The target is the bacterial long-chain acyl-CoA thioesterase TesC: MKKQVYTYPITIKEVYLDLYGHVNNATYLTLFEEARWDLSNQNGYGVEKIKETGQGPVILEVTMRFLKELRLRDKINIETSVVSYEKKIGKLLQKMVRESEICCTAEFTIGLFDLKERKLIPPTPEWLKVIGYSVET

The starting design is a 68-residue minibinder: GRFRAYITDDGGLTVTFRPDDEEELLELFSKPDPDDDPDDAFSALMQVMKELQAKLKAALKSVRFFFR

Computed backbone of the complex, before any changes:
Amino acid sequence: MKKQVYTYPITIKEVYLDLYGHVNNATYLTLFEEARWDLSNQNGYGVEKIKETGQGPVILEVTMRFLKELRLRDKINIETSVVSYEKKIGKLLQKMVRESEICCTAEFTIGLFDLKERKLIPPTPEWLKVIGYSVET
Amino acid sequence: GRFRAYITDDGGLTVTFRPDDEEELLELFSKPDPDDDPDDAFSALMQVMKELQAKLKAALKSVRFFFR
Repeated sequence: MKKQVYTYPITIKEVYLDLYGHVNNATYLTLFEEARWDLSNQNGYGVEKIKETGQGPVILEVTMRFLKELRLRDKINIETSVVSYEKKIGKLLQKMVRESEICCTAEFTIGLFDLKERKLIPPTPEWLKVIGYSVET
Repeated sequence: GRFRAYITDDGGLTVTFRPDDEEELLELFSKPDPDDDPDDAFSALMQVMKELQAKLKAALKSVRFFFR
């Protein structure tokens, strides 16, 4: 299977900084989330699709690594890709990249939750397409 | 959930957060009746995700200034 990398460009703004001139640790998570929503919306799995299907992603675990500081006016790309998806459990990797330098990573353990059946389900073809986990010929 | 924060061999801060278990998630989703209104089911999912993210953000704030 081929895996795709989704890219979300962002510039670090004054509102992201704490008193010491650093990006607040919690803001890193917010920026990662923003990139995931952008990916979902562009690929057709935004709020309306979640309402229509009754199926949406849930986060089961997250591991974040803070490697390099982000500074005011840094231009970064938030890269998102699926690492693996086995049965009901997927691993999603996000990186904040400044030029070629990896500044922060986040690995999410995720699943697709069906609200009507009230359980995790295997990924649907629609969900796999959204996250870039596609089968190529 | 379980929260861990530590310095890895590369000098970076690593933070791991894991909800307690799948049963806790299922309990949270059982509060609204999804058969009554699809908007209620969506709101329950978003509320659970918001609560999980808020726990993670609170934990991340507890490690602020770690590199000083």

The site on TesC includes a strand running from G56 to F66, helical residues such as N25, L29 and W37, and a stretch from F113 to L120 that mixes hydrophobic and positively charged side chains. All structures and outcomes here are computed, not measured. Each variant makes substitutions in the best binder so far, called the parent sequence.

## Variant 1

Does D20I make a better, worse or equivalent binder?

Prediction: A far better binder. The starting design has no reliable placement on TesC, whereas this variant docks with its loop residue I20 grazing the target's I59 and L60. So light a contact suggests that the gain may come from removing a charge beside hydrophobic residues. D20I joins the parent sequence.

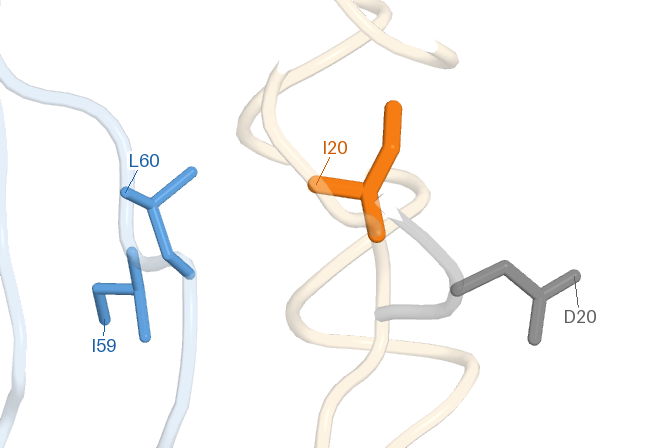
D20I, with the old binder laid onto the new pose, shows the old side chain in gray, the new in orange, and target residues I59 and L60 in blue. These views use one predicted model apiece and draw its polar contacts as dashes; the text follows the consensus of the predictions, so the two can differ.

## Variant 2

Is T16S+K61L an improvement on the parent sequence?

Prediction: No, roughly equal. On the binder's second strand, serine keeps threonine's hydrogen bond to the target's T63 and adds one to E61. In the second helix, leucine gives up lysine's contact with the target's A26, which appears dispensable.

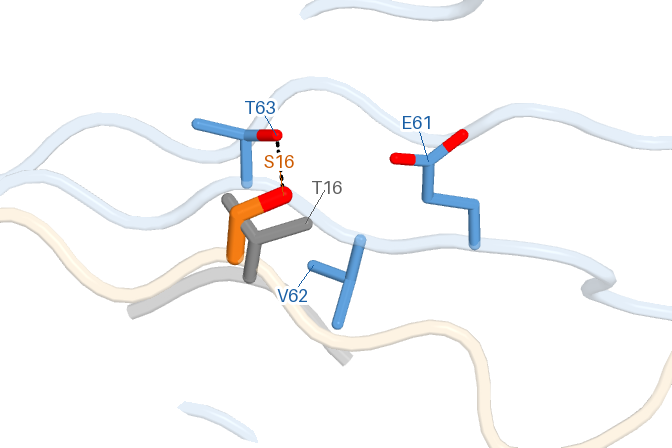
T16S beside target residues E61, V62 and T63.

## Variant 3

Should Q53L be considered a downgrade?

Prediction: No, essentially a lateral move. Glutamine in the second helix rests against the target's L29 and hydrogen-bonds to E33, while leucine only brushes these and I59. Other contacts come and go, perhaps balancing out.

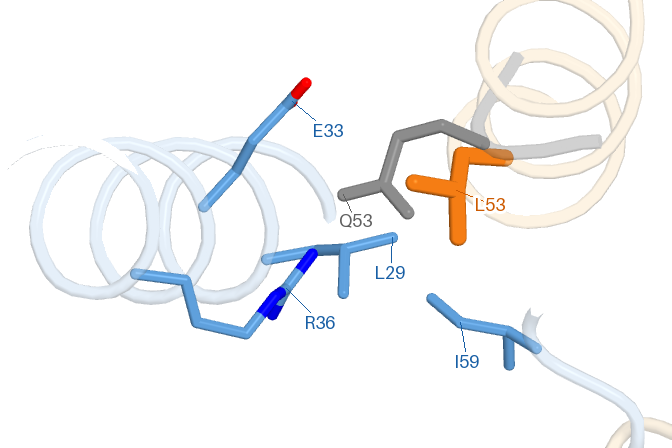
Q53L with target residues L29, E33, R36 and I59.

## Variant 4

How does predicted affinity change with F17R+F67L?

Prediction: It falls sharply. In the parent sequence, F17 pairs its strand backbone with the target's V62, and loop residue F67 lies against target residues F66 through E69. The variant has no dependable pose, and either substitution could be responsible.

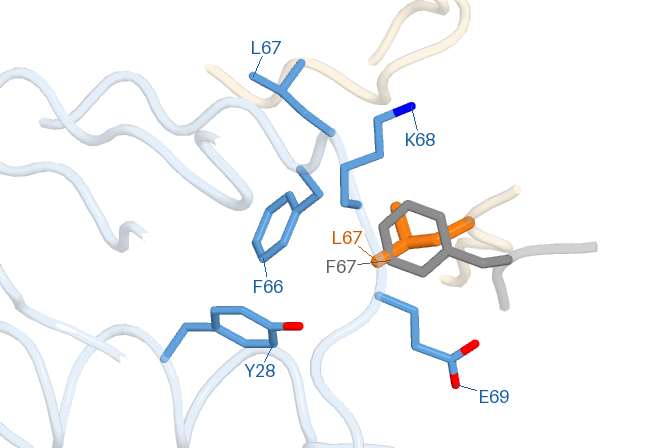
F67L with target residues Y28 and F66 through E69.

## Variant 5

Is the E22R+F65H binder better, worse or equivalent?

Prediction: Worse. E22, in the binder's first helix, forms a salt bridge with the target's K88, and arginine puts a like charge there instead. In the tail, histidine trades light contact with the target's N25 and F66 for packing on N24. Repulsion is a plausible cause, though the substitutions are not tested separately.

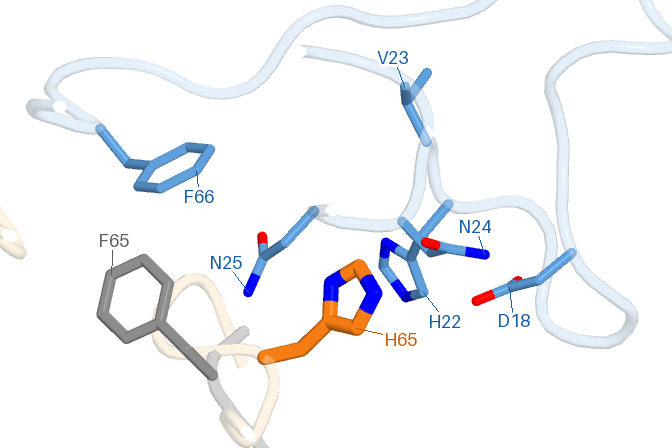
F65H near target residues H22, N24, N25 and F66.

## Variant 6

Does R18L+L26K improve on the parent sequence?

Prediction: No, a step backward. The binder's loop residue R18 sits against the target's E61, and its helical L26 against K119. Their replacements merely skim the target's L60 and R118, respectively. Removing a positive charge near glutamate could hurt, as could adding one near basic residues.

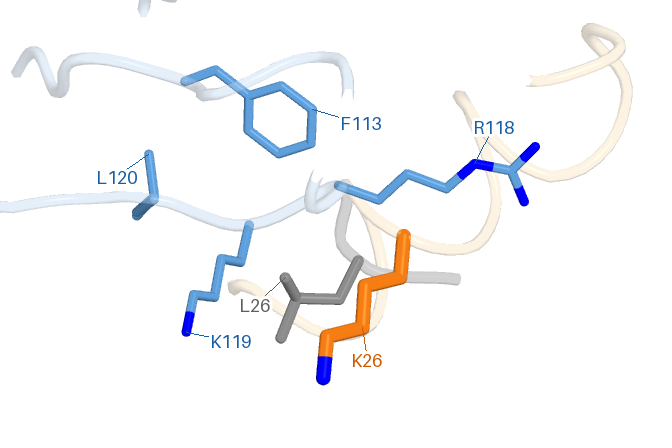
L26K with target residues F113, R118, K119 and L120.

## Variant 7

Is T16V a downgrade from the parent sequence?

Prediction: No, a sideways move. Valine cannot make threonine's hydrogen bond to the target's T63, but it fits against both E61 and T63. The hydroxyl seems optional at this strand position.

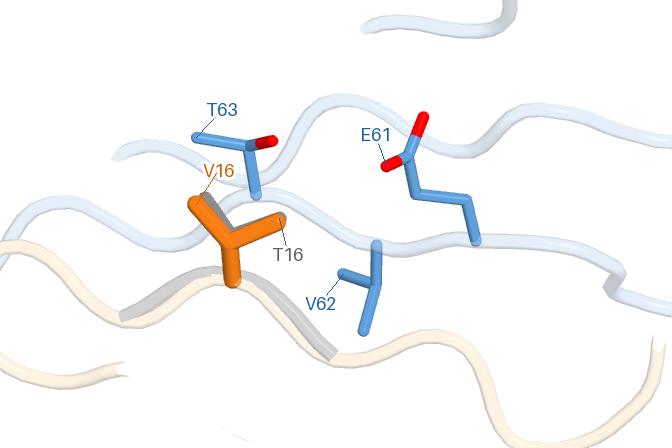
T16V beside target residues E61, V62 and T63.

## Variant 8

What does L26F do to predicted affinity?

Prediction: It holds steady. Leucine's packing against the target's K119 gives way to a glancing contact with R118. A larger hydrophobic side chain apparently adds nothing to this part of the first helix.

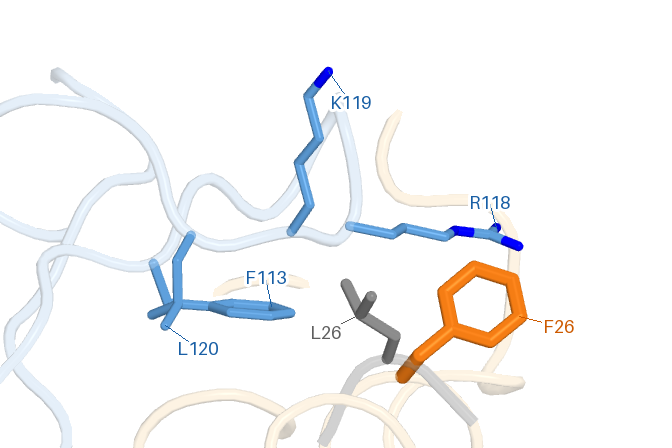
L26F near target residues R118, K119 and L120.

## Variant 9

Does L60H leave the binder better, worse or equivalent?

Prediction: Far worse. The binder's L60 reaches from the second helix into a largely hydrophobic pocket formed by the target's N25, A26, L29, M64 and F66. With histidine, no convincing pose remains, probably because a polar ring suits that pocket poorly.

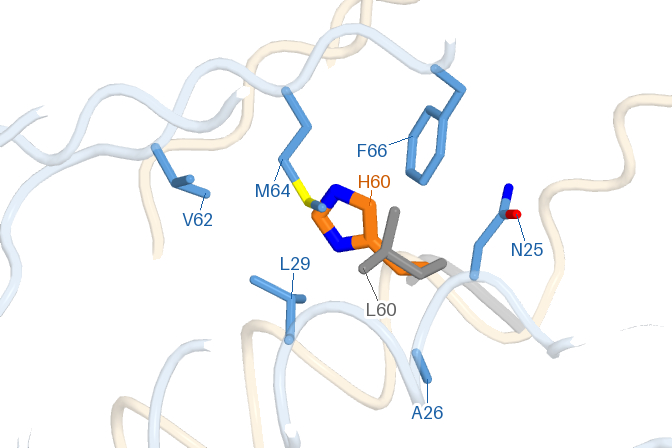
L60H among target residues N25, A26, L29, M64 and F66.

## Variant 10

Would L26E+F66H be an improvement?

Prediction: Yes, an improvement. Glutamate keeps leucine's contact with the target's K119 and adds a hydrogen bond to the backbone of L120. In the binder's tail, F66 has no stable partner, while histidine lightly meets the target's H22.

A preference for negative charge beside this basic stretch would fit the lysine and phenylalanine variants at position 26, but neither substitution can take sole credit. Both enter the parent sequence.

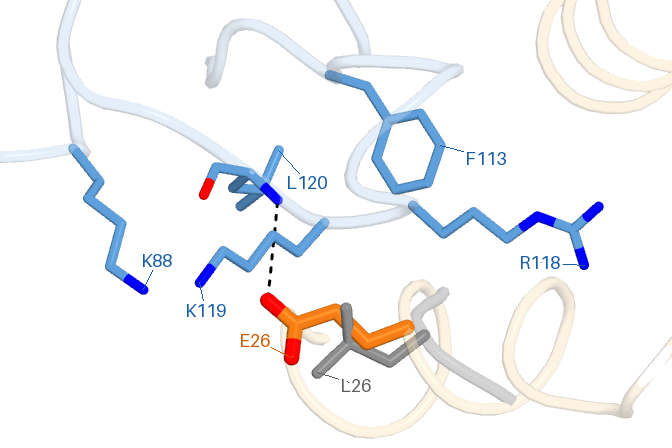
L26E with target residues K88, R118, K119 and L120.

## Variant 11

Should V63I count as a downgrade?

Prediction: No, it is about level. Valine in the second helix hydrogen-bonds through its backbone to the target's N25, while isoleucine just grazes that residue. The extra bulk seems to find little to hold.

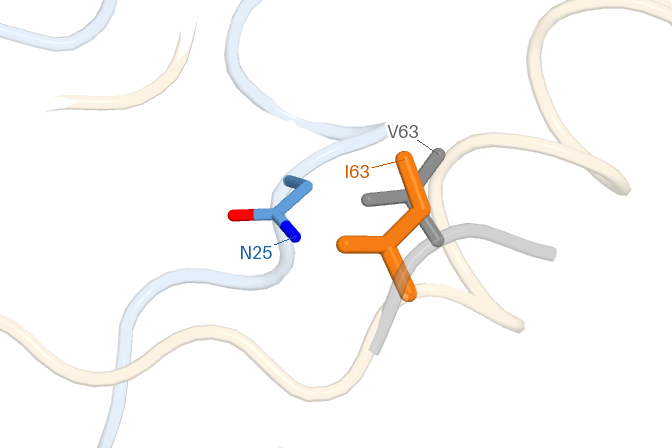
V63I beside the target's N25.

## Variant 12

How does predicted affinity respond to T14D?

Prediction: It stays about the same. On the second strand, threonine's hydrogen bond and packing with the target's R65 become a salt bridge, apparently an even trade.

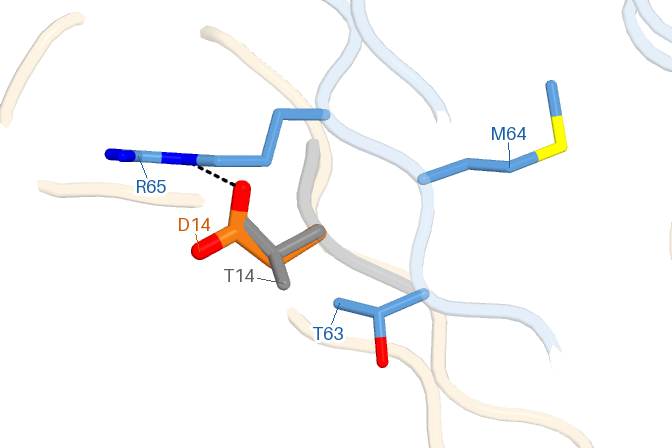
T14D with target residues T63, M64 and R65.

## Variant 13

Is the binder better, worse or equivalent with V15F?

Prediction: Better. Phenylalanine preserves the strand's backbone hydrogen bond with the target's M64 and also packs against that residue, plausibly filling hydrophobic space that valine leaves open. Elsewhere, the binder's L56 shifts from the target's L29 to I59. V15F is carried forward.

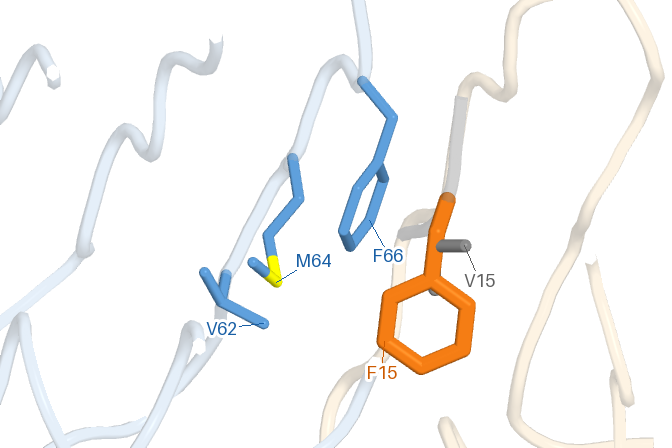
V15F with target residues V62, M64 and F66.

## Variant 14

Is R64K a step up from the parent sequence?

Prediction: No, roughly equal. Arginine in the binder's tail hardly reaches the target's N25, and lysine makes no lasting contact, so little seems to be at stake.

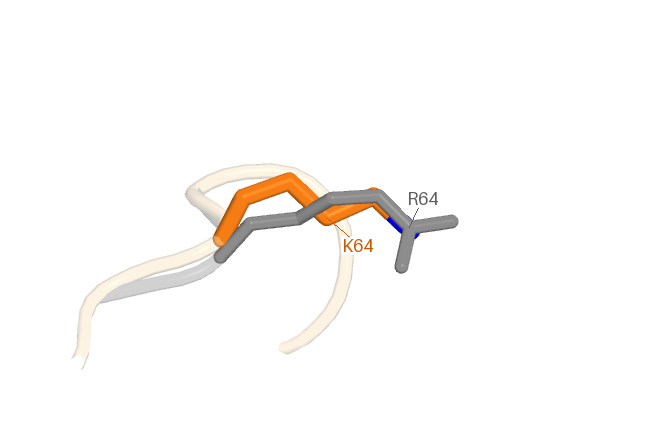
R64K, with no target residue close enough to draw.

## Variant 15

Would P19Y be a downgrade?

Prediction: Yes, a downgrade. Proline in this binder loop rests on the target's L60. Tyrosine spreads across target residues I59 through V62 and adds a backbone hydrogen bond with L60. However, the binder loses F15's packing on M64, M49's on W37 and D39's salt bridge to K51, which may outweigh the local gains.

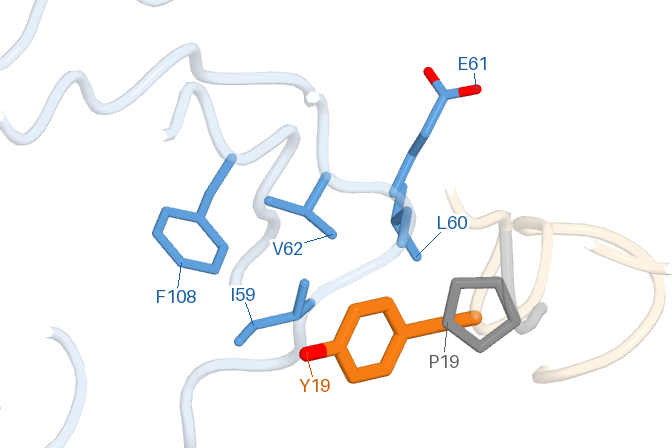
P19Y with target residues I59 through V62 and F108.

## Variant 16

What happens to predicted affinity with G12D+L45Y?

Prediction: It falls. On the second strand, aspartate replaces glycine's faint contact with the target's F66 with a salt bridge to R65 and packing on L67. In the second helix, tyrosine keeps leucine's contact with the target's L115 but leaves F113 for I50, G56 and the backbone of P57. The binder's A41 and M49 lose their hold on the target's L115 and W37. The helix may be displaced, though either substitution could be at fault.

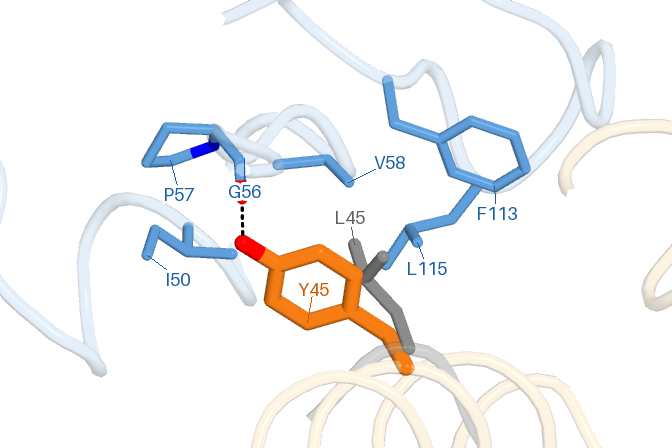
L45Y among target residues I50, G56, P57, F113 and L115.

## Variant 17

Does R68K give a better, worse or equivalent binder?

Prediction: Equivalent. Neither arginine nor lysine at the binder's C-terminus keeps steady contact with TesC, and the parent sequence stays unchanged.

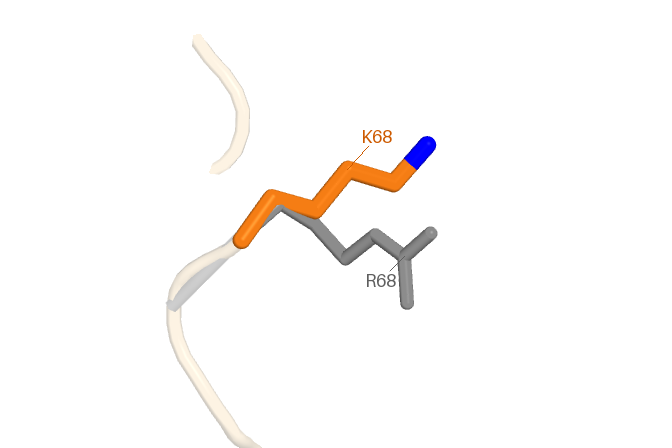
R68K, with no target residue near enough to show.

## What TesC asks of a binder

The best design carries V15F+D20I+L26E+F66H and is predicted to bind far better than the start, with a confidently modelled interface: GRFRAYITDDGGLTFTFRPIDEEELEELFSKPDPDDDPDDAFSALMQVMKELQAKLKAALKSVRFHFR

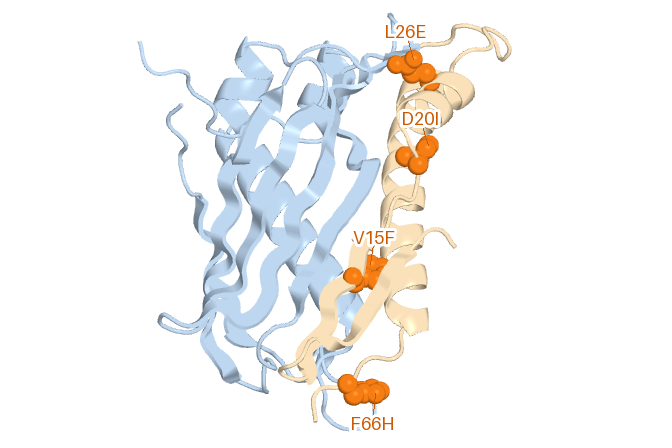
The final complex shows TesC in pale blue and the binder in pale orange, with side chains that differ from the start as orange spheres.

The predictions favor a binder that pairs a strand with the target's, using the backbones of L13, F15 and F17 against TesC's F66, M64 and V62. Phenylalanine beats valine at binder position 15, and isoleucine is much preferred to aspartate at 20.

Around that strand, they favor hydrophobic anchors, notably the binder's L60 in the pocket by the target's L29, M64 and F66. The binder's F67 covers the end of the target strand, its L25, F29 and L45 meet the patch around F113, and its M46 and M49 rest on W37, though none of these is tested alone. Glutamates at binder positions 22 and 26 appear to suit the basic surface around the target's K88 and K119, on evidence from paired substitutions.

Binder positions 14, 16, 53, 61, 63, 64 and 68 tolerate the replacements tried. The predictions argue against histidine at 60 and tyrosine at 19, and more tentatively against positive charge at 22 or 26, replacing F17 and F67, or combining G12D with L45Y. They favor new contacts that leave the existing anchors in place.